User: The target is a DUF1737 domain-containing protein, possibly a single domain of it.

Target sequence: MKNYYHLLSFDDDLANESANNLLKDGWELVHVGTKLTRILDNGQAYYNTEYVLGGTKEQYEKYIADSEKADKDLFSQFQLSDDD

Starting minibinder: MSKKEKRKKRLERIKKLKDKWKELFDIIESKKEKMSDEEIIKAAKEIFSEVKEVKKEAKKSKEYQELMKFLREIKRDFDRYNLKPLLEKYKKSQ

Predicted starting complex, target first:
């Protein structure tokens, strides 16, 4: 039986790419659904796909570490280098 | 200030930042002549600076992951719409 330590969900325009990246790292796809995100001025509904992924503690810690490294790289590119 | 009030204020601040990013992105995508390349990068830098500050303040809160997700979206928007050449222009003008 699988034990999920963390669940992450993605429901924006880049949700598919985010889910695929986690799947490559061994996360499990737990849920895929349709989510109403807005109603246009003409009354037309707009939907996004929602992906929910489950991961182990080690997988989550890697995701956090990778995310923090990417954030630091981005801030450095904009010369926002306040040392922590 | 209560824990509920602190969280509500932080969520409102994050929403404002998301709205600012969306507005900037709409200008870039529409190719409207409302902003020069230099103004676009400067506006992006201001948003990133505030996100960085809010992220530090939220480090042990539930909103930390929301901020990390937002930064992922910003990074992908930045790559998707070829903002890297604009950033390099901005650096040389410094």
């Amino acid at each position: 039986m699988k034990n999920y330590y963390h669940l992450l969900s993605f429901d924006d325009d880049l949700a598919n790419e985010s889910a695929n990246n986690l799947l490559k790292d061994g996360w499990e796809l737990v849920h895929v659904g349709t989510k109403l995100t807005r109603i246009l001025d003409n009354g037309q509904a707009y939907y996004n796909t929602e992906y929910v992924l489950g991961g182990t503690k080690e997988q989550y810690e890697k995701y956090i570490a990778d995310s923090e490294k990417a954030d630091k790289d981005l801030f450095s590119q904009f010369q926002l280098s306040d040392d922590d | 200030m209560s824990k509920k009030e602190k969280r509500k204020k932080r969520l409102e601040r994050i929403k404002k930042l998301k709205d600012k990013w969306k507005e900037l992105f709409d200008i870039i995508e529409s190719k409207k002549e409302k902003m020069s390349d230099e103004e676009i990068i400067k506006a992006a830098k201001e948003i990133f600076s505030e996100v960085k500050e809010v992220k530090k303040e939220a480090k042990k809160s539930k909103e930390y992951q929301e901020l990390m997700k937002f930064l992922r979206e910003i990074k992908r928007d930045f790559d998707r719409y070829n903002l890297k050449p604009l950033l390099e222009k901005y650096k040389k003008s410094q």

What is the site like?

Expert: It is largely helical, with hydrophobic target residues L74, F75, F78 and L80 beside acidic E68 and D71, and it extends to Y60, I64 and a strand around S9. Binder helices 2, 3 and 4 face it. Every structure and binding verdict here comes from prediction, not measurement. Each design is built on and compared with the reference, the best design so far.

User: Categorise the swap I41->V: affinity-enhancing, affinity-reducing or affinity-neutral.

Expert: Affinity-neutral, as predicted, so the reference stays. In helix 2, binder I41 rests against target F78. The shorter valine hardly reaches it, suggesting this contact is dispensable.

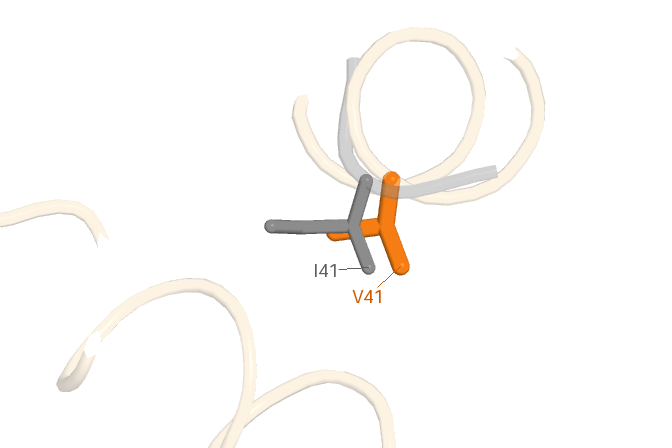
I41->V, with the old binder overlaid on the new pose, the old side chain gray and the new orange; target residues, otherwise blue, are too distant to draw. The close-ups each come from a single predicted structure, whose polar contacts are dashed; the text goes by what most predictions agree on, which may be fewer bonds.

User: Does F48->L reduce binding to the target?

Expert: No, it increases predicted binding, and this becomes the reference. In helix 2, leucine keeps phenylalanine's contacts with target L74 and F78, though not F75 in this model. Binder R72 gains a hydrogen bond to target Y63. A smaller hydrophobic side chain may let the helices settle better.

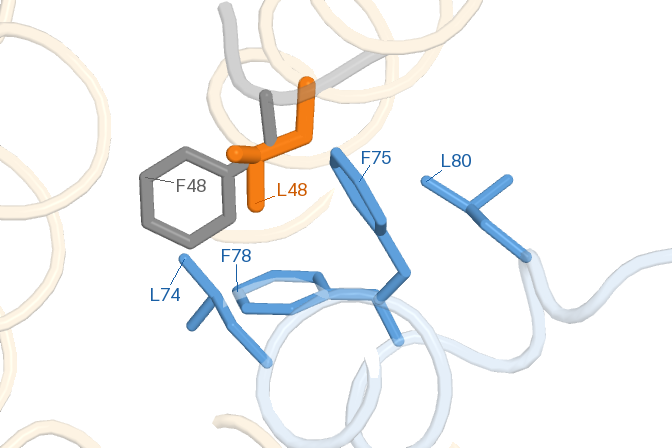
F48->L with target L74, F75, F78 and L80.

User: Could Q65->P give the binder a tighter hold?

Expert: No, the modelled hold stays similar, and the swap is dropped. In helix 3, proline still touches target Y60 but loses glutamine's hydrogen bond to it, so that bond seems inessential.

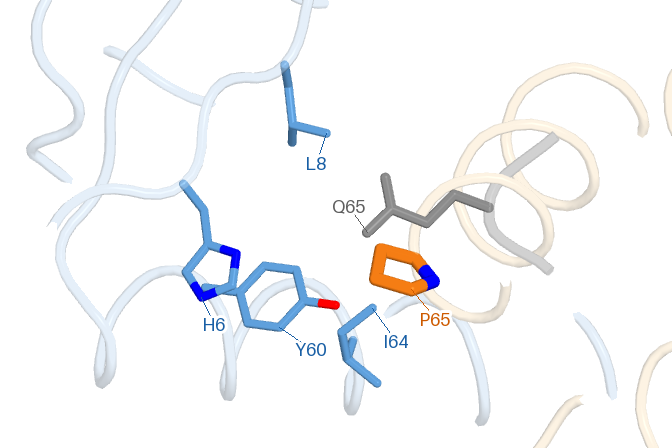
Q65->P with target H6, L8, Y60 and I64.

User: Does K56->N weaken the interaction?

Expert: No, the computed interaction is essentially unaffected, and the reference stands. Binder K56 in helix 2 only grazes target D82, and asparagine makes no lasting contact, so there is apparently little to lose.

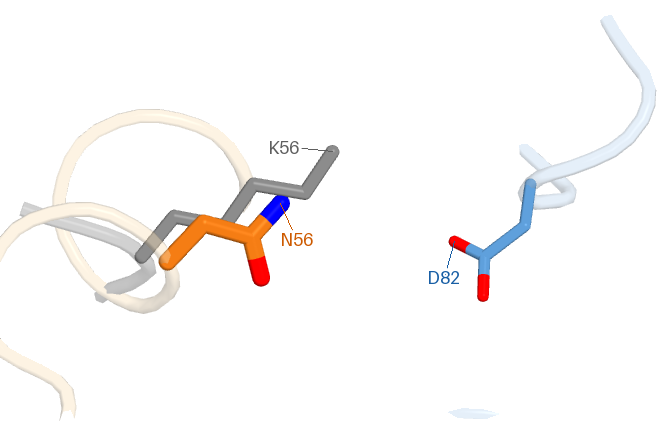
K56->N with target D82.

User: Is K55->N harmful or helpful to the complex?

Expert: Harmful, by prediction, so lysine stays. From helix 2 it forms salt bridges with target E68 and D71, whereas short, neutral asparagine only brushes D71 and F75. Binder Y64 also shifts its hydrogen bond from target E68 to D71. Losing lysine's grip on this acidic patch probably explains the drop.

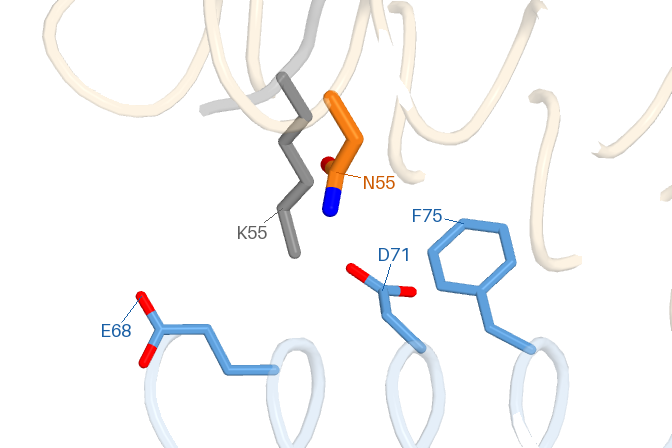
K55->N with target E68, D71 and F75.

User: Assume M68->F is introduced. Is binding predicted to drop?

Expert: No, it's predicted to rise, making this the reference. In helix 3, phenylalanine keeps methionine's contacts with target I64, S67 and E68 and adds D71. The broad ring plausibly covers this helical surface more fully.

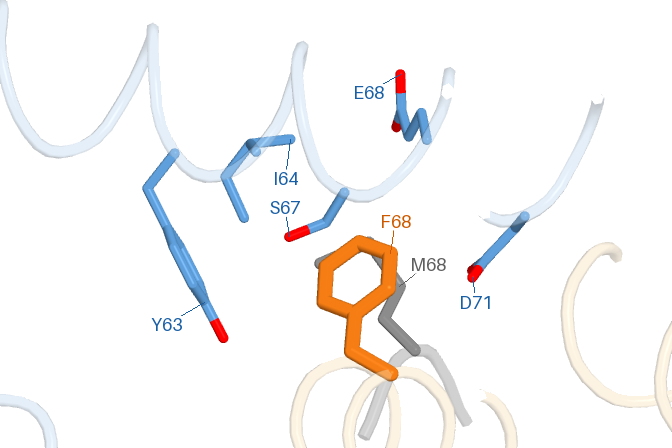
M68->F with target Y63, I64, S67, E68 and D71.

User: How would you categorise K55->Y together with K75->R?

Expert: Affinity-reducing in the prediction, so the reference is unchanged. In helix 3, binder K75 only skims target L74, while arginine meets A70 and forms a salt bridge with D71. However, binder Y55 loses lysine's bridge to target D71 and sits loosely, and binder F68 loses target E68 and D71. These losses may outweigh the gain, but neither swap is tested alone.

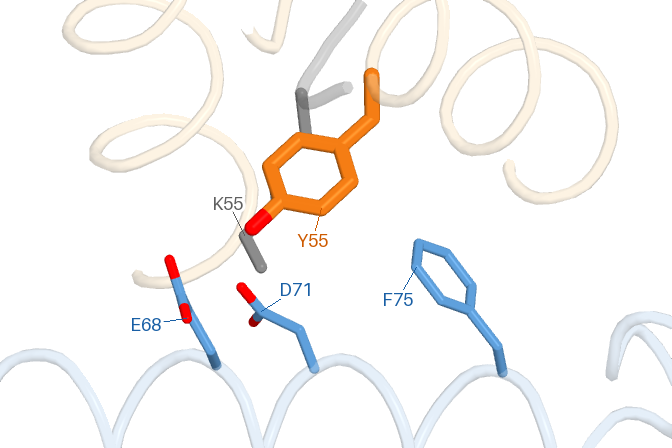
K55->Y with target E68, D71 and F75.

User: Do L48->Y and R76->K reduce binding?

Expert: Yes, they greatly reduce predicted binding, and both are discarded. In the reference, binder L48 nestles against target L74, F75 and F78, and binder R76 in helix 3 lies on target L14. The variant cannot be placed reliably, so its contacts are unknown. Tyrosine's hydroxyl may suit the hydrophobic patch poorly, though either swap could be responsible.

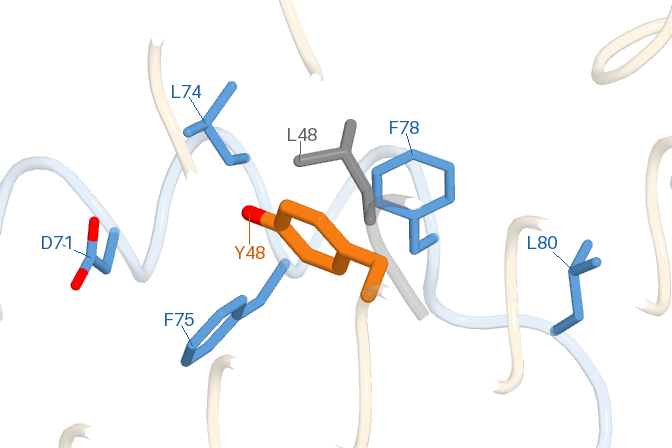
L48->Y with target D71, L74, F75, F78 and L80.

User: Could D37->P tighten the hold?

Expert: No, the expected hold is similar, and aspartate stays. Neither residue at this helix 2 position keeps contact with the target.

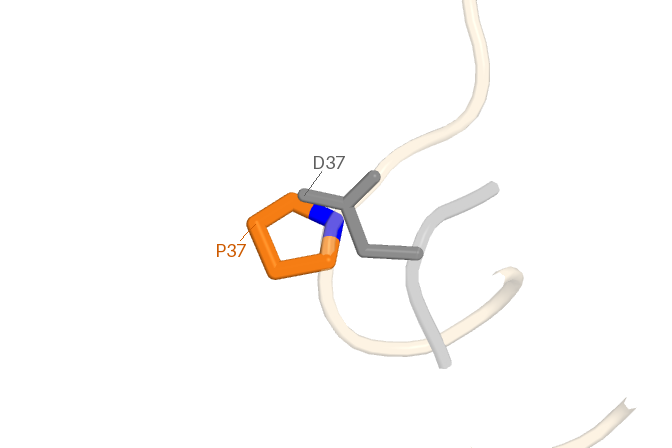
D37->P, with no target residue near enough to draw.

User: Do L71->M and E73->Q weaken the interaction?

Expert: No, the modelled interaction tightens, and both helix 3 swaps enter the reference. Methionine keeps leucine's contacts with target D71 and F75 and adds L74. Glutamine settles on target L14, which glutamate only grazes, and removes a negative charge that lies near target D12 in the starting design. Better packing, less repulsion or both could contribute.

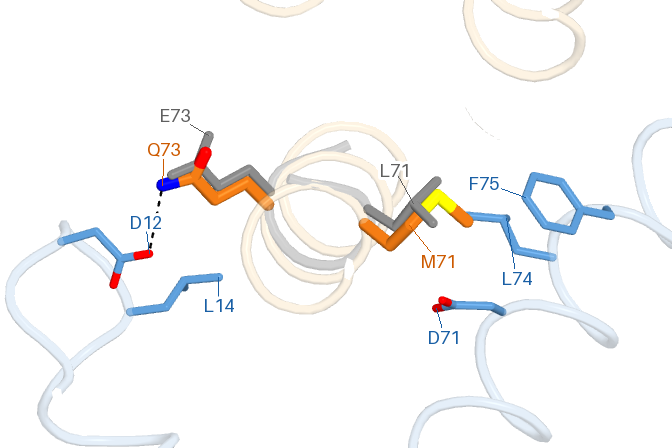
L71->M and E73->Q with target D12, L14, D71, L74 and F75.

User: Are S49->K and V51->I harmful or helpful?

Expert: Neither; they are predicted to be roughly neutral and are not kept. In helix 2, lysine touches target L80 as serine does, while isoleucine just reaches target F75, where valine has no stable contact. Packing changes little.

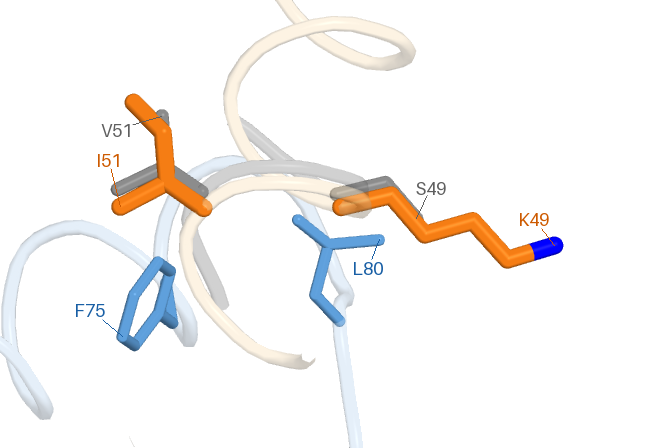
S49->K and V51->I with target F75 and L80.

User: Assume A44->M, K52->G and Q73->H are introduced. Is binding predicted to drop?

Expert: No, it's predicted to stay level, so the reference holds. In helix 2, methionine meets target F78 as alanine does, while glycine gives up most of lysine's contact with target F75 and L80. Histidine retains target L14 and adds a hydrogen bond to D12. Gains and losses may cancel.

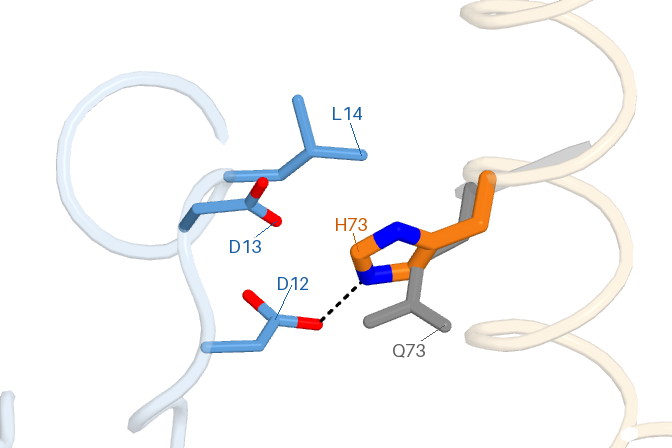
Q73->H with target D12, D13 and L14.

User: Categorise F68->H.

Expert: Strongly affinity-reducing, as computed, so phenylalanine stays. Histidine hydrogen-bonds to target Y63 and S67 but abandons the packing along I64, S67, E68 and D71. Binder K69 also loses its bond to the backbone of target S9. Polar bonds seem a poor substitute for broad nonpolar coverage here.

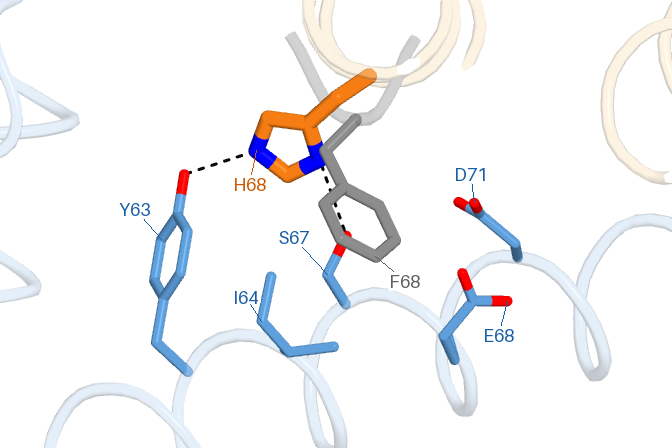
F68->H with target Y63, I64, S67, E68 and D71.

User: Does Q65->R reduce binding?

Expert: Yes, predicted binding falls sharply, and the swap is rejected. Glutamine hydrogen-bonds to target Y60 and Y63, whereas arginine finds no stable partner, and nearby binder F68 and K69 lose contacts. Since proline is tolerated in an earlier design, arginine's length or charge is a likelier cause than glutamine's missing bonds alone.

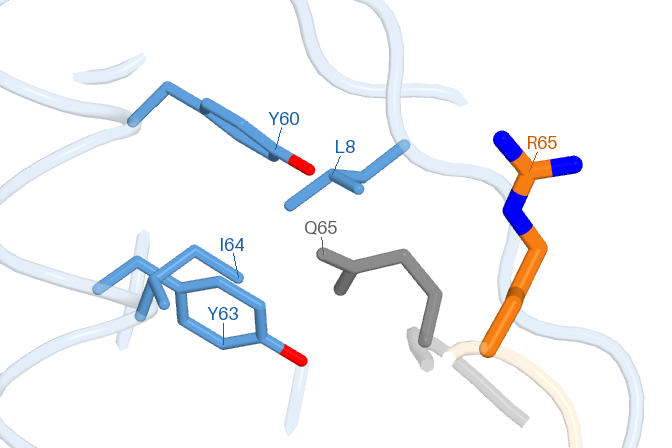
Q65->R with target L8, Y60, Y63 and I64.

User: Could K84->F give a tighter hold?

Expert: No, the predicted hold stays similar, and lysine remains. From helix 4, phenylalanine leans on target L74 and Q77, where lysine has no persistent contact. The contacts don't explain why this brings no clear gain.

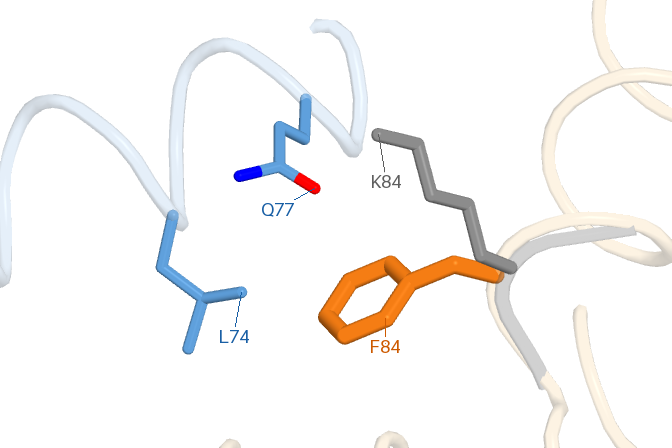
K84->F with target L74 and Q77.

User: Do K52->M, K59->R and K69->R weaken the interaction?

Expert: Yes, they weaken it greatly in the model, and none is kept. Methionine retains lysine's contacts with target F75 and L80 and adds S81. Binder R59 in helix 2 loses a faint contact with target E68, and binder R69 in helix 3 loses both the target S9 backbone bond and F10 packing. Binder Q65 also releases target Y60 and Y63. Disruption at that end may be the cause, but no swap is isolated.

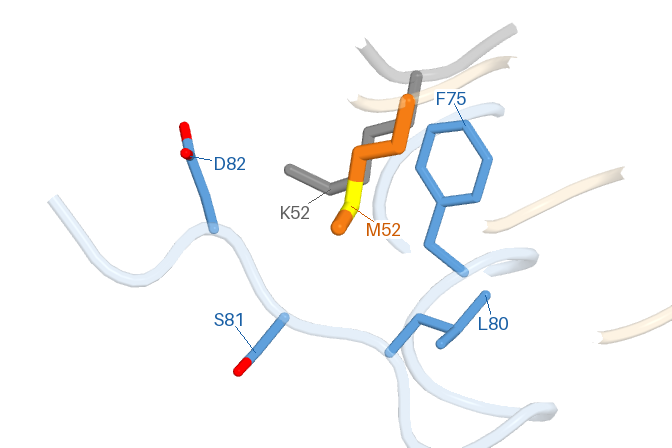
K52->M with target F75, L80, S81 and D82.

User: Is K45->I harmful or helpful?

Expert: Neither; the computed effect is roughly neutral, and the reference stays. In helix 2, isoleucine keeps lysine's contact with target F78 but loses L80, apparently at little cost.

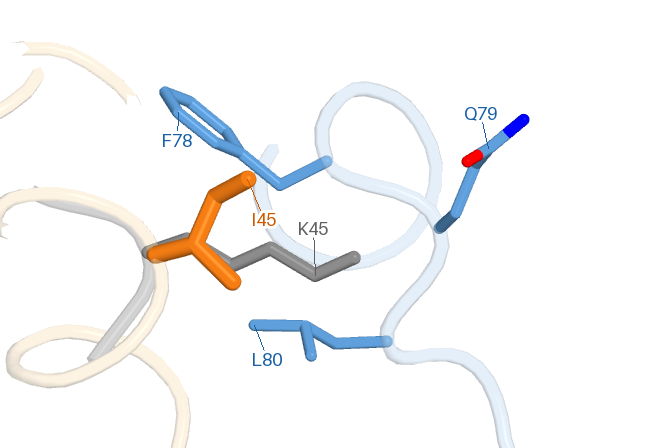
K45->I with target F78, Q79 and L80.

User: Assume K55->Y, Q65->D and K75->R are introduced. Is binding predicted to drop?

Expert: No, it's predicted to rise, and all three join the reference. Tyrosine replaces lysine's salt bridge to target D71 with a hydrogen bond and lies across E68, D71 and F75. Aspartate bonds to target H6 and Y60 instead of Y60 and Y63, and touches L8. Arginine again meets target A70 and bridges to D71.

The tyrosine and arginine pair fares worse in the earlier design, so aspartate may help it seat. However, this design also carries binder M71 and Q73, so no single swap earns the credit.

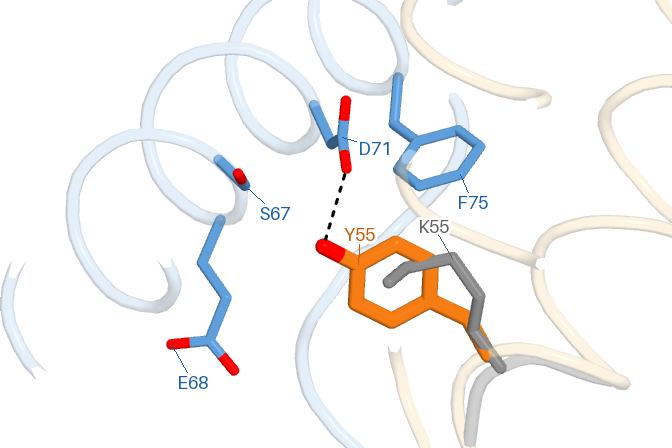
K55->Y with target S67, E68, D71 and F75.

User: Which design is best overall?

Expert: This latest reference, carrying F48->L, K55->Y, Q65->D, M68->F, L71->M, E73->Q and K75->R. It is predicted to bind far better than the start, with a confidently modelled interface.

Final sequence: MSKKEKRKKRLERIKKLKDKWKELFDIIESKKEKMSDEEIIKAAKEILSEVKEVYKEAKKSKEYDELFKFMRQIRRDFDRYNLKPLLEKYKKSQ

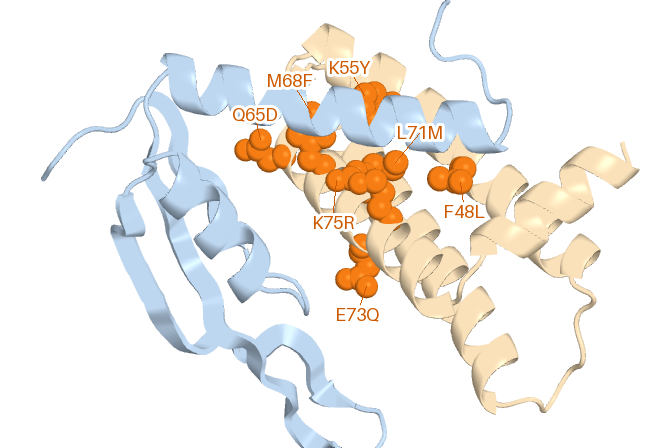
The final complex, with the target pale blue, the binder pale orange and side chains that differ from the start as orange spheres.

User: What does this target want from a binder?

Expert: The predictions favor a hydrophobic centre: binder L48 and M71 against the target patch of L74, F75 and F78, and binder F68 along the target helix around I64. They also favor partners for target D71, either binder K55 or, in the final combination, Y55 and R75. Toward the target's strand, they favor a compact residue such as binder D65 near target H6 and Y60, with binder K69 bonding to the backbone of target S9.

They disfavor asparagine at binder position 55, arginine at 65 and histidine at 68. Binder Y48 and R69 are suspect too, though seen only alongside other swaps. Changes at binder positions 37, 41, 45, 56 and 84 make little predicted difference, so the central packing and its polar anchors come first.